Designing a binder to a PABS domain-containing protein from Pseudomonadota

Target sequence: MLGKWRLHRVFDREDSVDISEKDGIRSLHLGSDTVQSSMRLSDPVELVLSYTRAMMGFLLFVPEPGKVALIGLGGGSLPKFIRHHFPLARITVIENNAAVITVARTHFEVPDDDDTFSVVLGQGERWVAEEAAACDVLMIDGYNGRQQAGELATEDFYVHARKALSRDGVLVVNLWSSDRDFDVYLQRIERVFESVVTIPARRRGNMAVLAFARKPRELRWSKLRERAHELESRYGLEFQAMLDGVREFNPSSDKGLRI

Starting binder sequence: SIEELADTAAAMMEEFFEEMGIDDPDLYLIADNGDLLAVVVTWKERNKERDEKALKRIGAKYGLAVEDVNVFKDEKGQPVLAFRIKRA

Backbone model:
């Protein structure tokens, strides 16, 4: 007895997933020449792109993440870094493009699923709508090579994202400061989350926006500087420079951050 | 042509579904730089090693190479099998 099955042909070139290599760095491209993700072949866990480094700035406020959800896989730089440095963390990545998942695992050393690490083919906006208190850190990188994914920047999305976070959780969003709608996106986040911090990436144009379900307990510069020193030693990221950006771009006093 | 590759891949996949006893799957054949990305959504758990061996063996019968075999889940928890198909 023959089973039935359905065939779907998708021949649109806009679905193209491309890989390039130059100077020991492998890069992922999605439908354009724009680099979506980069991996150093000699150190596959390194965060090569500056926006990924800025997004890890959440560690200044949430230094021991237990449950991490990421919307957008790309080449998997963030989940690989987190898995390496936080081996007890439970990591879930939601990616809507199966080609990206396949390429990430085959060419960017993203591990197969196990008890603490999973990559799910799905829609990020649906995932947050169906979850409550499911993660301590929710990271959003929803650019599809040319633009911010609209469904990941609505006020309803941010309301659902806040619900999906634990009480002390943090939303981390990669935004382009040159996006004409940047202020609109930031205002939507600010309406939903009362405490918001922006961290500029070292390369101009990207801002990591941190939105807290509850105001962080430690906001004094002296203590944040001490933490930044420890974090730099442990993880090799520019936390002192990130903190300089935090002070410059966010409400502050001589004593501390005023969010 | 990509249409001819897809026709050959569909014939290959019909044989694969029959051999592995995969009932009622969705097969997506996505063009990518002259190759195909195949995505199979099904209800029964997949074994990556077993499926890869069968796909490569059956693919060779049709003059096709299979690469980058991966197994994961969709948001509904349905098993997904994905791989690249190219001319051998």
């Amino acid at each position: 007895m023959l089973g039935k099955w359905r065939l779907h042909r998708v021949f649109d070139r806009e679905d193209s997933v491309d890989i390039s290599e130059k100077d020991g760095i492998r890069s992922l491209h999605l439908g354009s020449d724009t680099v979506q993700s980069s991996m150093r072949l000699s150190d596959p866990v390194e965060l090569v792109l500056s926006y990924t480094r800025a997004m890890m700035g959440f560690l200044l406020f949430v230094p021991e993440p237990g449950k991490v959800a990421l919307i957008g896989l790309g080449g998997g730089s963030l989940p690989k870094f987190i898995r390496h440095h936080f081996p007890l963390a439970r990591i879930t990545v939601i990616e809507n493009n199966a080609a990206v998942i396949t390429v990430a695992r085959t060419h960017f050393e993203v591990p197969d699923d196990d008890d603490t690490f999973s990559v799910v083919l799905g829609q990020g906006e649906r995932w947050v709508a169906e979850e409550a208190a499911a993660c301590d850190v929710l990271m959003i990188d929803g650019y599809n090579g040319r633009q911010q994914a609209g469904e990941l920047a609505t006020e309803d999305f941010y309301v659902h994202a806040r619900k999906a976070l634990s009480r002390d959780g943090v939303l981390v969003v990669n935004l382009w400061s040159s996006d004409r709608d940047f202020d609109v996106y930031l205002q939507r986040i600010e309406r939903v989350f009362e405490s918001v911090v922006t961290i500029p990436a070292r390369r101009r144009g990207n801002m990591a926006v941190l939105a807290f379900a509850r105001k962080p307990r430690e906001l004094r510069w002296s203590k944040l500087r001490e933490r930044a020193h420890e974090l730099e030693s442990r993880y090799g990221l520019e936390f002192q420079a990130m903190l300089d950006g935090v002070r410059e771009f966010n409400p502050s006093s001589d004593k501390g951050l005023r969010i | 042509s990509i249409e001819e590759l897809a026709d050959t891949a569909a014939a290959m996949m019909e044989e694969f579904f029959e051999e592995m006893g995969i009932d009622d799957p969705d097969l997506y054949l996505i063009a990518d730089n002259g190759d195909l990305l195949a995505v199979v959504v099904t209800w029964k758990e997949r074994n990556k090693e077993r499926d890869e061996k069968a796909l490569k063996r059956i693919g060779a019968k049709y003059g096709l190479a299979v690469e980058d075999v991966n197994v994961f889940k969709d948001e509904k928890g349905q098993p997904v099998l994905a791989f690249r198909i190219k001319r051998a």

All structures and outcomes here were computed, and none was measured in the laboratory.

Trial 1. The starting binder received Asn33→Arg + Asp68→Glu, both in loops. Asn33 had hydrogen-bonded to target Asp18, while Asp68 had touched target Thr106 and hydrogen-bonded to His107. The pair was expected to strengthen the complex, and it became the running best. Glu68 kept the same partners, while Arg33 lay against target Ser16 and Asp18 and formed a salt bridge with the latter. That charge pairing may explain the gain.

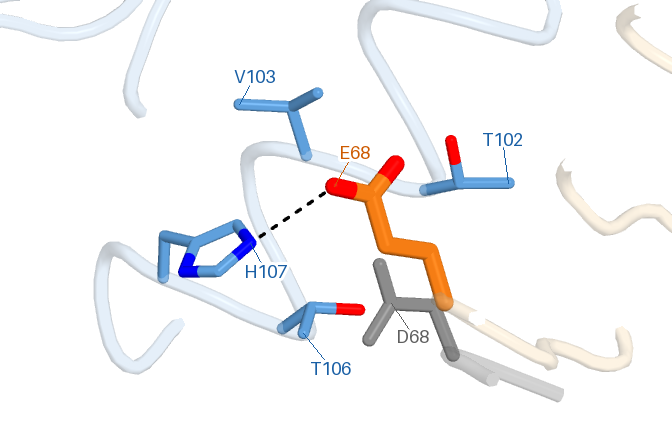
Asp68→Glu near target Thr106 and His107, with the old side chain gray, the new one orange and target residues blue. Dashes in these pictures mark polar contacts in a single prediction; a bond that most other predictions lack is treated as absent in the text.

Trial 2. Ile22→Tyr + Leu37→Ser changed a loop residue with no steady target contact and a strand 2 leucine resting on target Ala98 and Ala99. Predicted recognition of the target was poorer than in the running best, which stood. Neither new residue made steady contact, and binder Arg33 lost its salt bridge. Serine was probably too short and polar to cover the alanines.

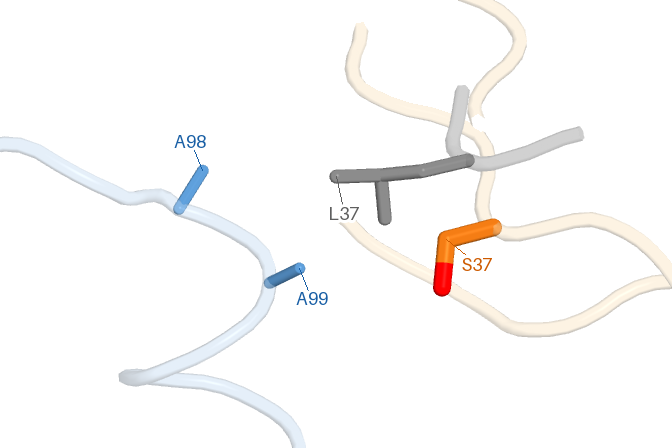
Leu37→Ser near target Ala98 and Ala99.

Trial 3. Pro25→Val + Lys73→Arg altered strands 1 and 4. Pro25 had touched target Trp5 and shared a backbone hydrogen bond with Arg6; Lys73 had shared one with target Leu121. The computed effect on binding was favorable, and both mutations were kept. The backbone bonds survived, the Trp5 contact lapsed, and binder Asp23 reached target Leu2. Valine suits a strand better than proline does, which may have helped.

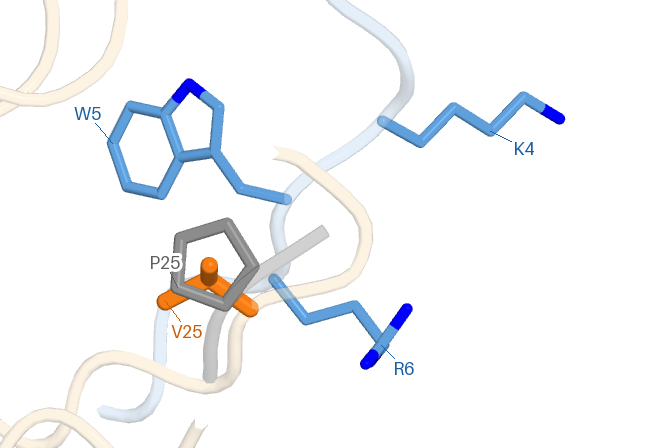
Pro25→Val near target Lys4, Trp5 and Arg6.

Trial 4. Next came Ala10→Pro + Phe17→Leu + Leu37→Glu + Glu68→Leu. In helix 1, Ala10 had grazed target Trp5 and Leu7, and Phe17 had leaned on Trp5. Leu37 had covered target Ala98 and Ala99, and Glu68 had met Thr106 and His107. Placed in the running best, the set shifted predicted binding very unfavorably and was dropped. The binder changed pose: Leu17 still met target Trp5, but Glu37 only brushed His107 and Leu68 had no steady partner. A helix-breaking proline and a charge on a nonpolar patch were both plausible causes.

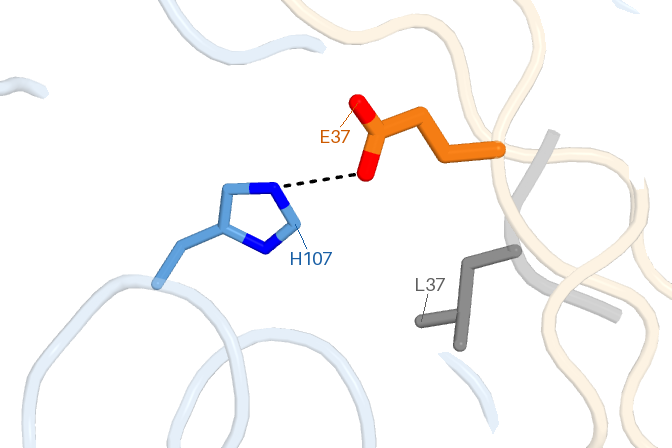
Leu37→Glu near target His107, with the old binder laid onto the new pose.

Trial 5. Glu14→Val + Leu29→Lys replaced a helix 1 residue touching target Trp5 and a strand 1 residue that touched target Leu7 and bonded to the backbone of His8 and Val10. Binding was predicted to deteriorate, so neither was retained. Val14 touched target Leu2 and Trp5, but Lys29 lost the leucine's contacts and sat near target Arg9. Repulsion between these positive charges probably disturbed the strand pairing.

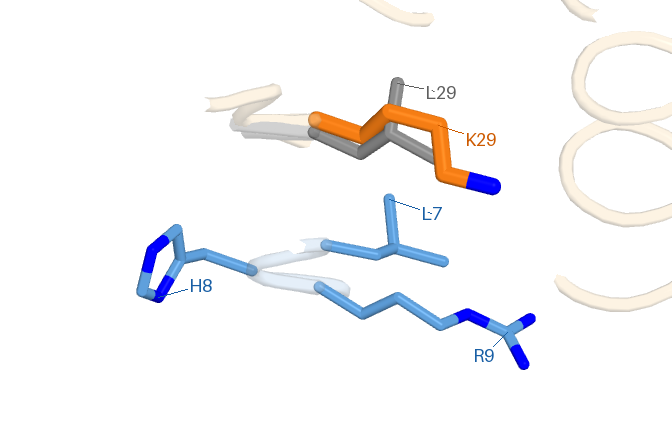
Leu29→Lys near target Leu7, His8 and Arg9.

Trial 6. Phe72→Ile + Ala82→His changed strands 4 and 5. Phe72 had nestled among target Ala98, Ile101 and Leu121, and Ala82 had skimmed target Thr102. The pair was expected to weaken the complex greatly and was discarded. No reliable placement of the binder emerged. Isoleucine may have underfilled the ring's site, or histidine may have crowded its neighbors.

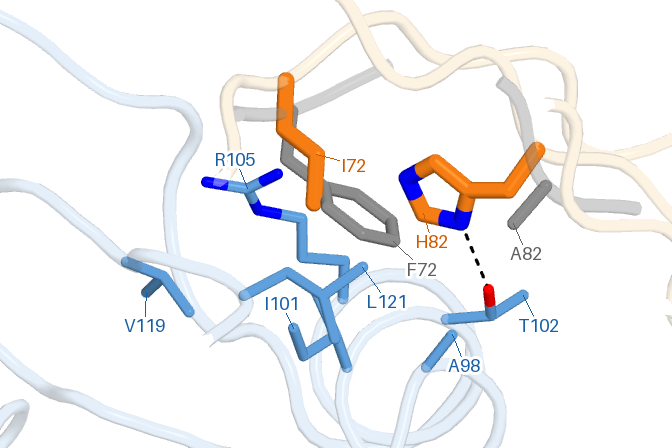
Phe72→Ile + Ala82→His near target Ala98, Ile101, Thr102 and Leu121.

Trial 7. This variant carried Glu14→Ser + Ile22→Phe + Asp32→Ile + Leu37→Val. Glu14 had touched target Trp5, Ile22 had lacked a steady partner, Asp32 in strand 1 had grazed target Ser16 and Val17, and Leu37 had covered Ala98 and Ala99. Modelled recognition was far poorer than in the running best, which remained. The binder's position was too uncertain for contacts to explain the loss.

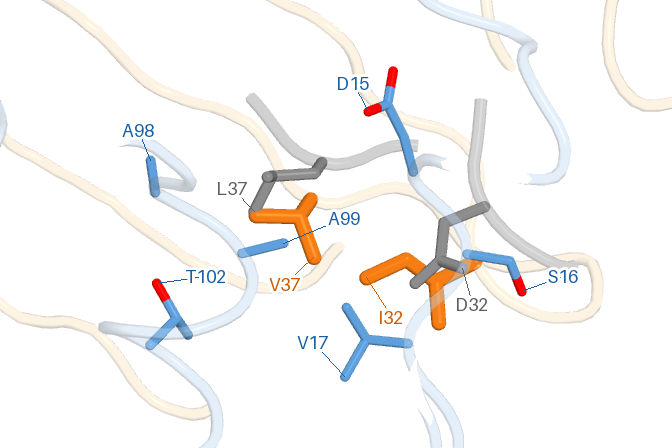
Leu37→Val + Asp32→Ile near target Ser16, Val17, Ala98 and Ala99.

Trial 8. Ile22→Thr + Phe72→Asn replaced the same loop residue and the ring lying against target Ala98, Ile101 and Leu121. The predicted effect was strongly unfavorable, and the pair was set aside. Neither new residue held a steady contact, and binder Glu68 lost its hydrogen bond to target His107. As in trial 6, the site seemed to need a large hydrophobic side chain.

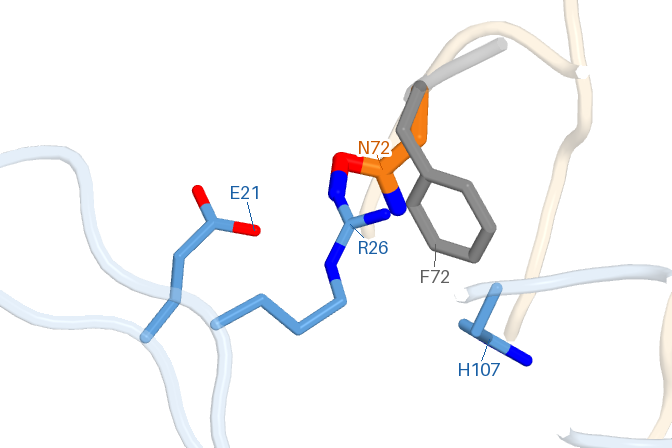
Phe72→Asn with target Glu21, Arg26 and His107, the old binder laid onto the new pose.

Trial 9. Leu27→Gln + Val39→Tyr altered strands 1 and 2. Leu27 had pressed on target Trp5 and Leu7 and paired with the backbone of Arg6 and His8; Val39 had touched target Ala98. In the running best, these mutations shifted computed binding sharply for the worse and were not kept. Gln27 preserved the pairing and Leu7 contact but traded packing on Trp5 for a bond to its backbone. Tyr39 added target Leu121, while binder Leu37 left Ala98. Burying a polar amide or crowding in a ring could have outweighed the added contacts.

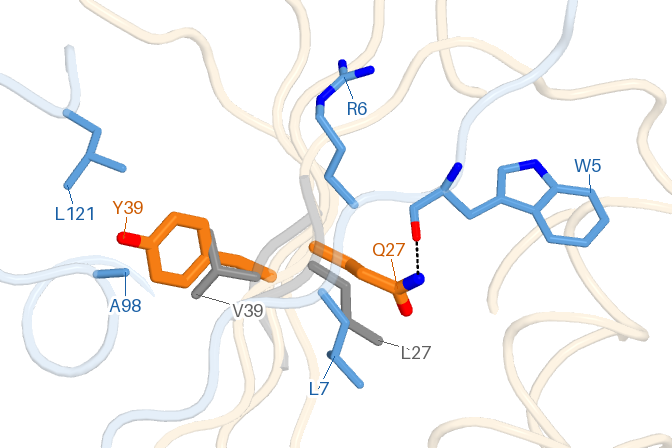
Leu27→Gln + Val39→Tyr near target Trp5, Leu7, Ala98 and Leu121.

Trial 10. Phe17→Tyr + Asp26→Gly changed the helix 1 ring on target Trp5 and a strand 1 aspartate that had salt-bridged to target Arg6 and hydrogen-bonded to His8. Predicted binding deteriorated greatly, leaving the running best in place. Tyr17 still touched Trp5, but Gly26 scarcely reached Arg6, and binder Asp24 also lost its bridge to that arginine. Losing both charge pairs, with flexible glycine in the strand, was the likelier cause.

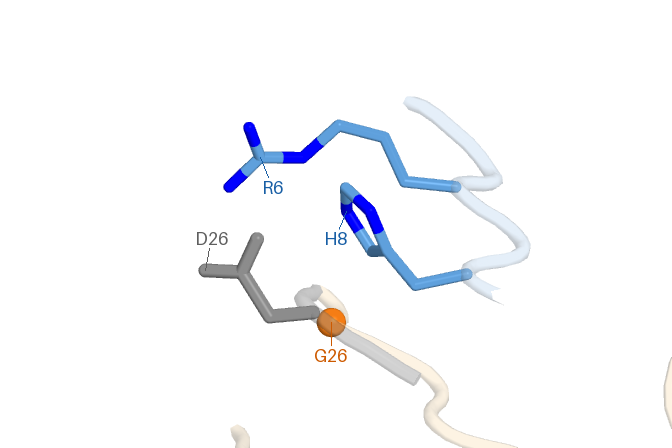
Asp26→Gly near target Arg6 and His8.

Trial 11. Ala31→Gly + Asn70→Val modified strands 1 and 4. Ala31 had bonded to the backbone of target Val10 and touched Phe11; Asn70 had rested on target Thr102 and Arg105. The pair was expected to strengthen the complex and entered the running best. Gly31 kept only the backbone bond, and Val70 kept both partners. Binder Glu3 gained target Arg9 and Phe11, and Leu37 gained Thr102, although Glu68 lost its hydrogen bond. Valine may have suited both the strand and the threonine's methyl group.

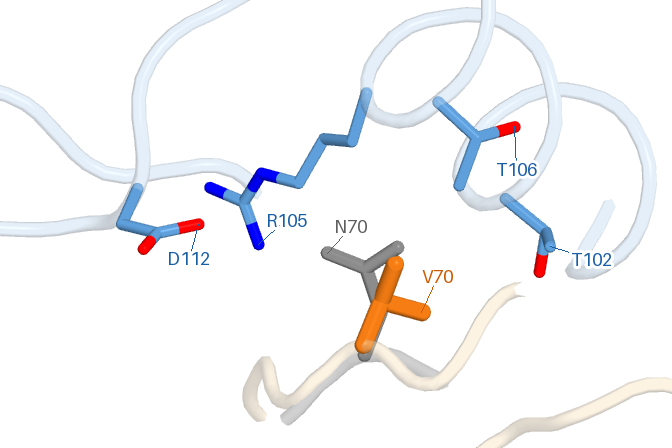
Asn70→Val near target Thr102, Arg105 and Thr106.

Trial 12. The mutations were Glu3→Asp + Met20→Glu in helix 1 and Gln78→Lys + Pro79→Asn in strand 5. Only Glu3 had made steady contact, bridging to target Arg9 and touching Phe11. Predicted recognition improved over the running best, and all four were carried forward. Asp3 only grazed those partners and the other three stayed clear, while binder Ala6 gained target Arg9 and Leu36 gained Phe11. The contacts offered no clear explanation.

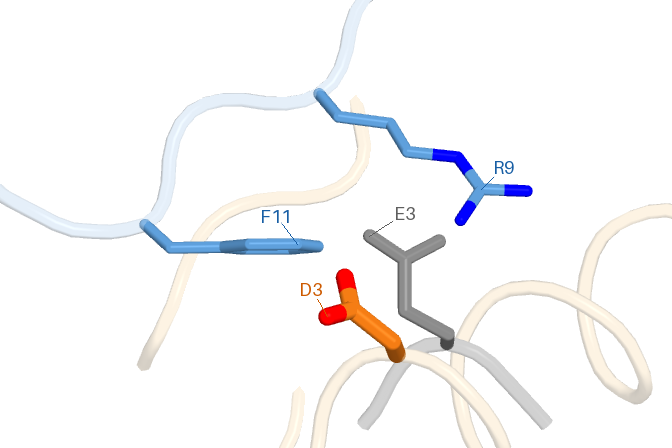
Glu3→Asp near target Arg9 and Phe11.

Trial 13. Asp3→Trp + Val80→Thr replaced that aspartate, at the fringe of target Arg9 and Phe11, and a strand 5 valine against target Leu121. The computed effect on binding was strongly unfavorable, and the pair was rejected. Trp3 lay on Arg9 and Phe11, but binder Ala6 and Leu36 lost their recent gains. Thr80 hardly reached Leu121, and binder Phe72 left target Ala98. Tryptophan's bulk or threonine's hydroxyl may have loosened the packing.

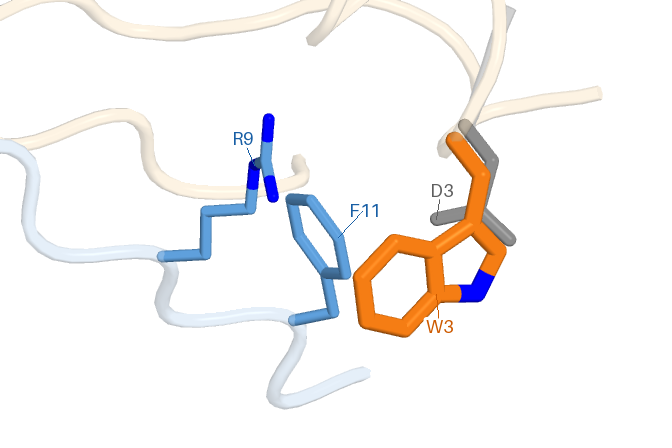
Asp3→Trp near target Arg9 and Phe11.

Trial 14. Asp7→Phe + Glu14→Ala removed two helix 1 acids, the first salt-bridged to target Arg9 and the second touching Trp5. Introduced into the running best, they moved predicted binding far in the unfavorable direction and were dropped. Ala14 still touched Trp5, whereas Phe7 found no steady partner. The lost salt bridge was a likely cause, though every variant that replaced Glu14 had fared worse.

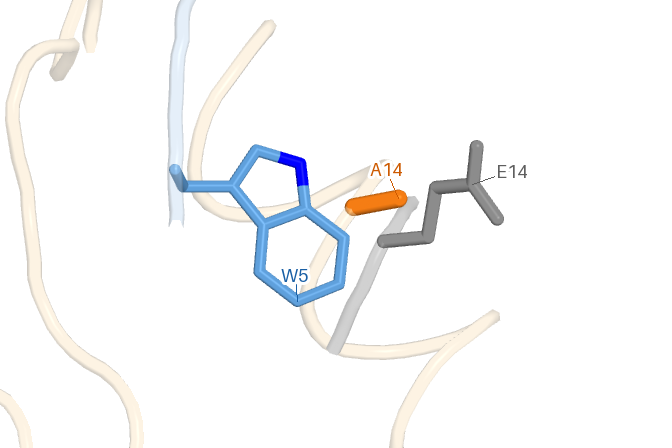
Glu14→Ala near target Trp5.

Trial 15. This trial combined Asp24→Asn + Phe72→Asn + Asp74→Ala + Glu75→Arg. Loop residue Asp24 had bonded to the backbone of target Lys4 and bridged to Arg6. Phe72 and Asp74 in strand 4 had both touched target Leu121, and loop residue Glu75 had bonded to the backbone of Leu121 and Gln123 and bridged to Arg126. Modelled binding deteriorated severely, and the running best stood. No trustworthy pose was found. Losing the ring and reversing a charge beside Arg126 could each have contributed.

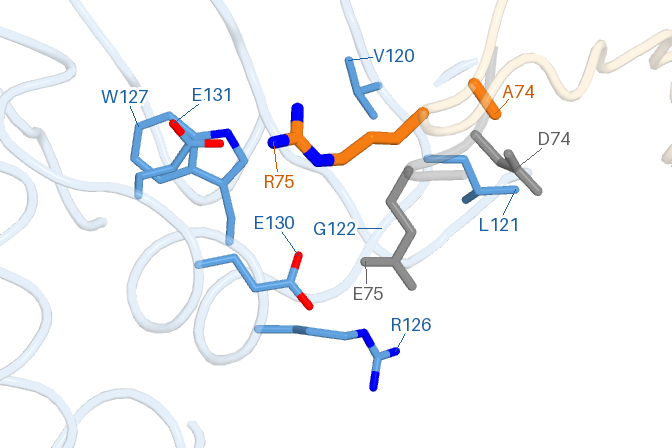
Glu75→Arg + Asp74→Ala near target Leu121, Gly122 and Arg126, with the variant laid onto the earlier design's pose.

Trial 16. Ala10→Gly + Arg73→Gln changed the helix 1 residue grazing target Trp5 and Leu7 and the strand 4 residue paired with the backbone of Leu121. The pair was expected to weaken the complex and was not adopted. Gln73 kept the backbone bond, Gly10 grazed only Trp5, and binder Leu36 left target Phe11. Like proline earlier, glycine may have destabilized the helix.

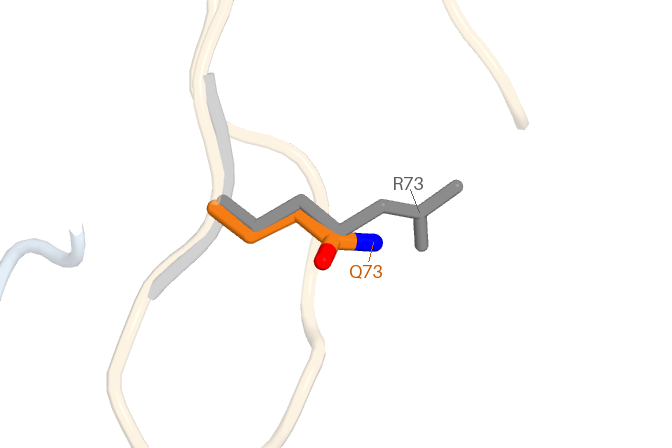
Close-up of Arg73→Gln, with no target residue near enough to be drawn.

The overall best was the trial 12 design, carrying the mutations of trials 1, 3, 11 and 12. It was predicted to bind far better than the start, with a confidently modelled interface.

Final binder sequence: SIDELADTAAAMMEEFFEEEGIDDVDLYLIGDRGDLLAVVVTWKERNKERDEKALKRIGAKYGLAVEEVVVFRDEKGKNVLAFRIKRA

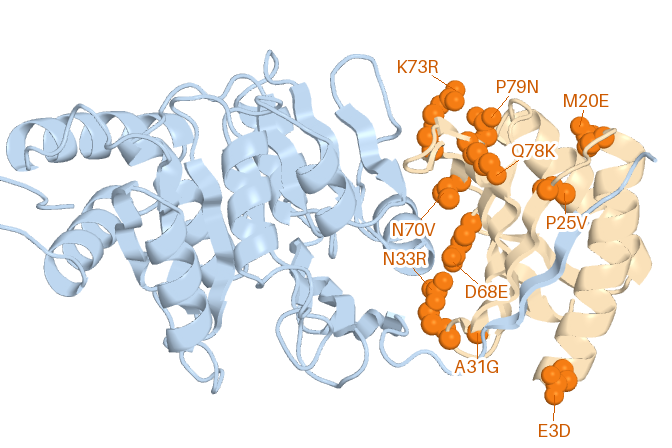
The final complex, with the target pale blue, the binder pale orange and side chains that differ from the start as orange spheres.

Because mutations always came in groups, the role of each position remained an inference. The predictions favored backbone pairing at two places: binder residues 24 to 31 along target Lys4 to Val10, and binder Arg73 and Glu75 at target Leu121. They favored hydrophobic side chains alongside: binder Phe17, Leu27 and Leu29 over target Trp5 and Leu7; Leu37, Val39 and Val70 on the target helix around Ala98 to Thr102; and Phe72 and Val80 at target Leu121. They also favored acids facing the target's arginines, with Asp7 at Arg9, Asp24 and Asp26 at Arg6, and Glu75 at Arg126. The changes to avoid, by these predictions, were shrinking Leu37 or Phe72, making the hydrophobic positions polar, removing those acids, placing lysine at binder position 29, and putting proline or glycine at position 10.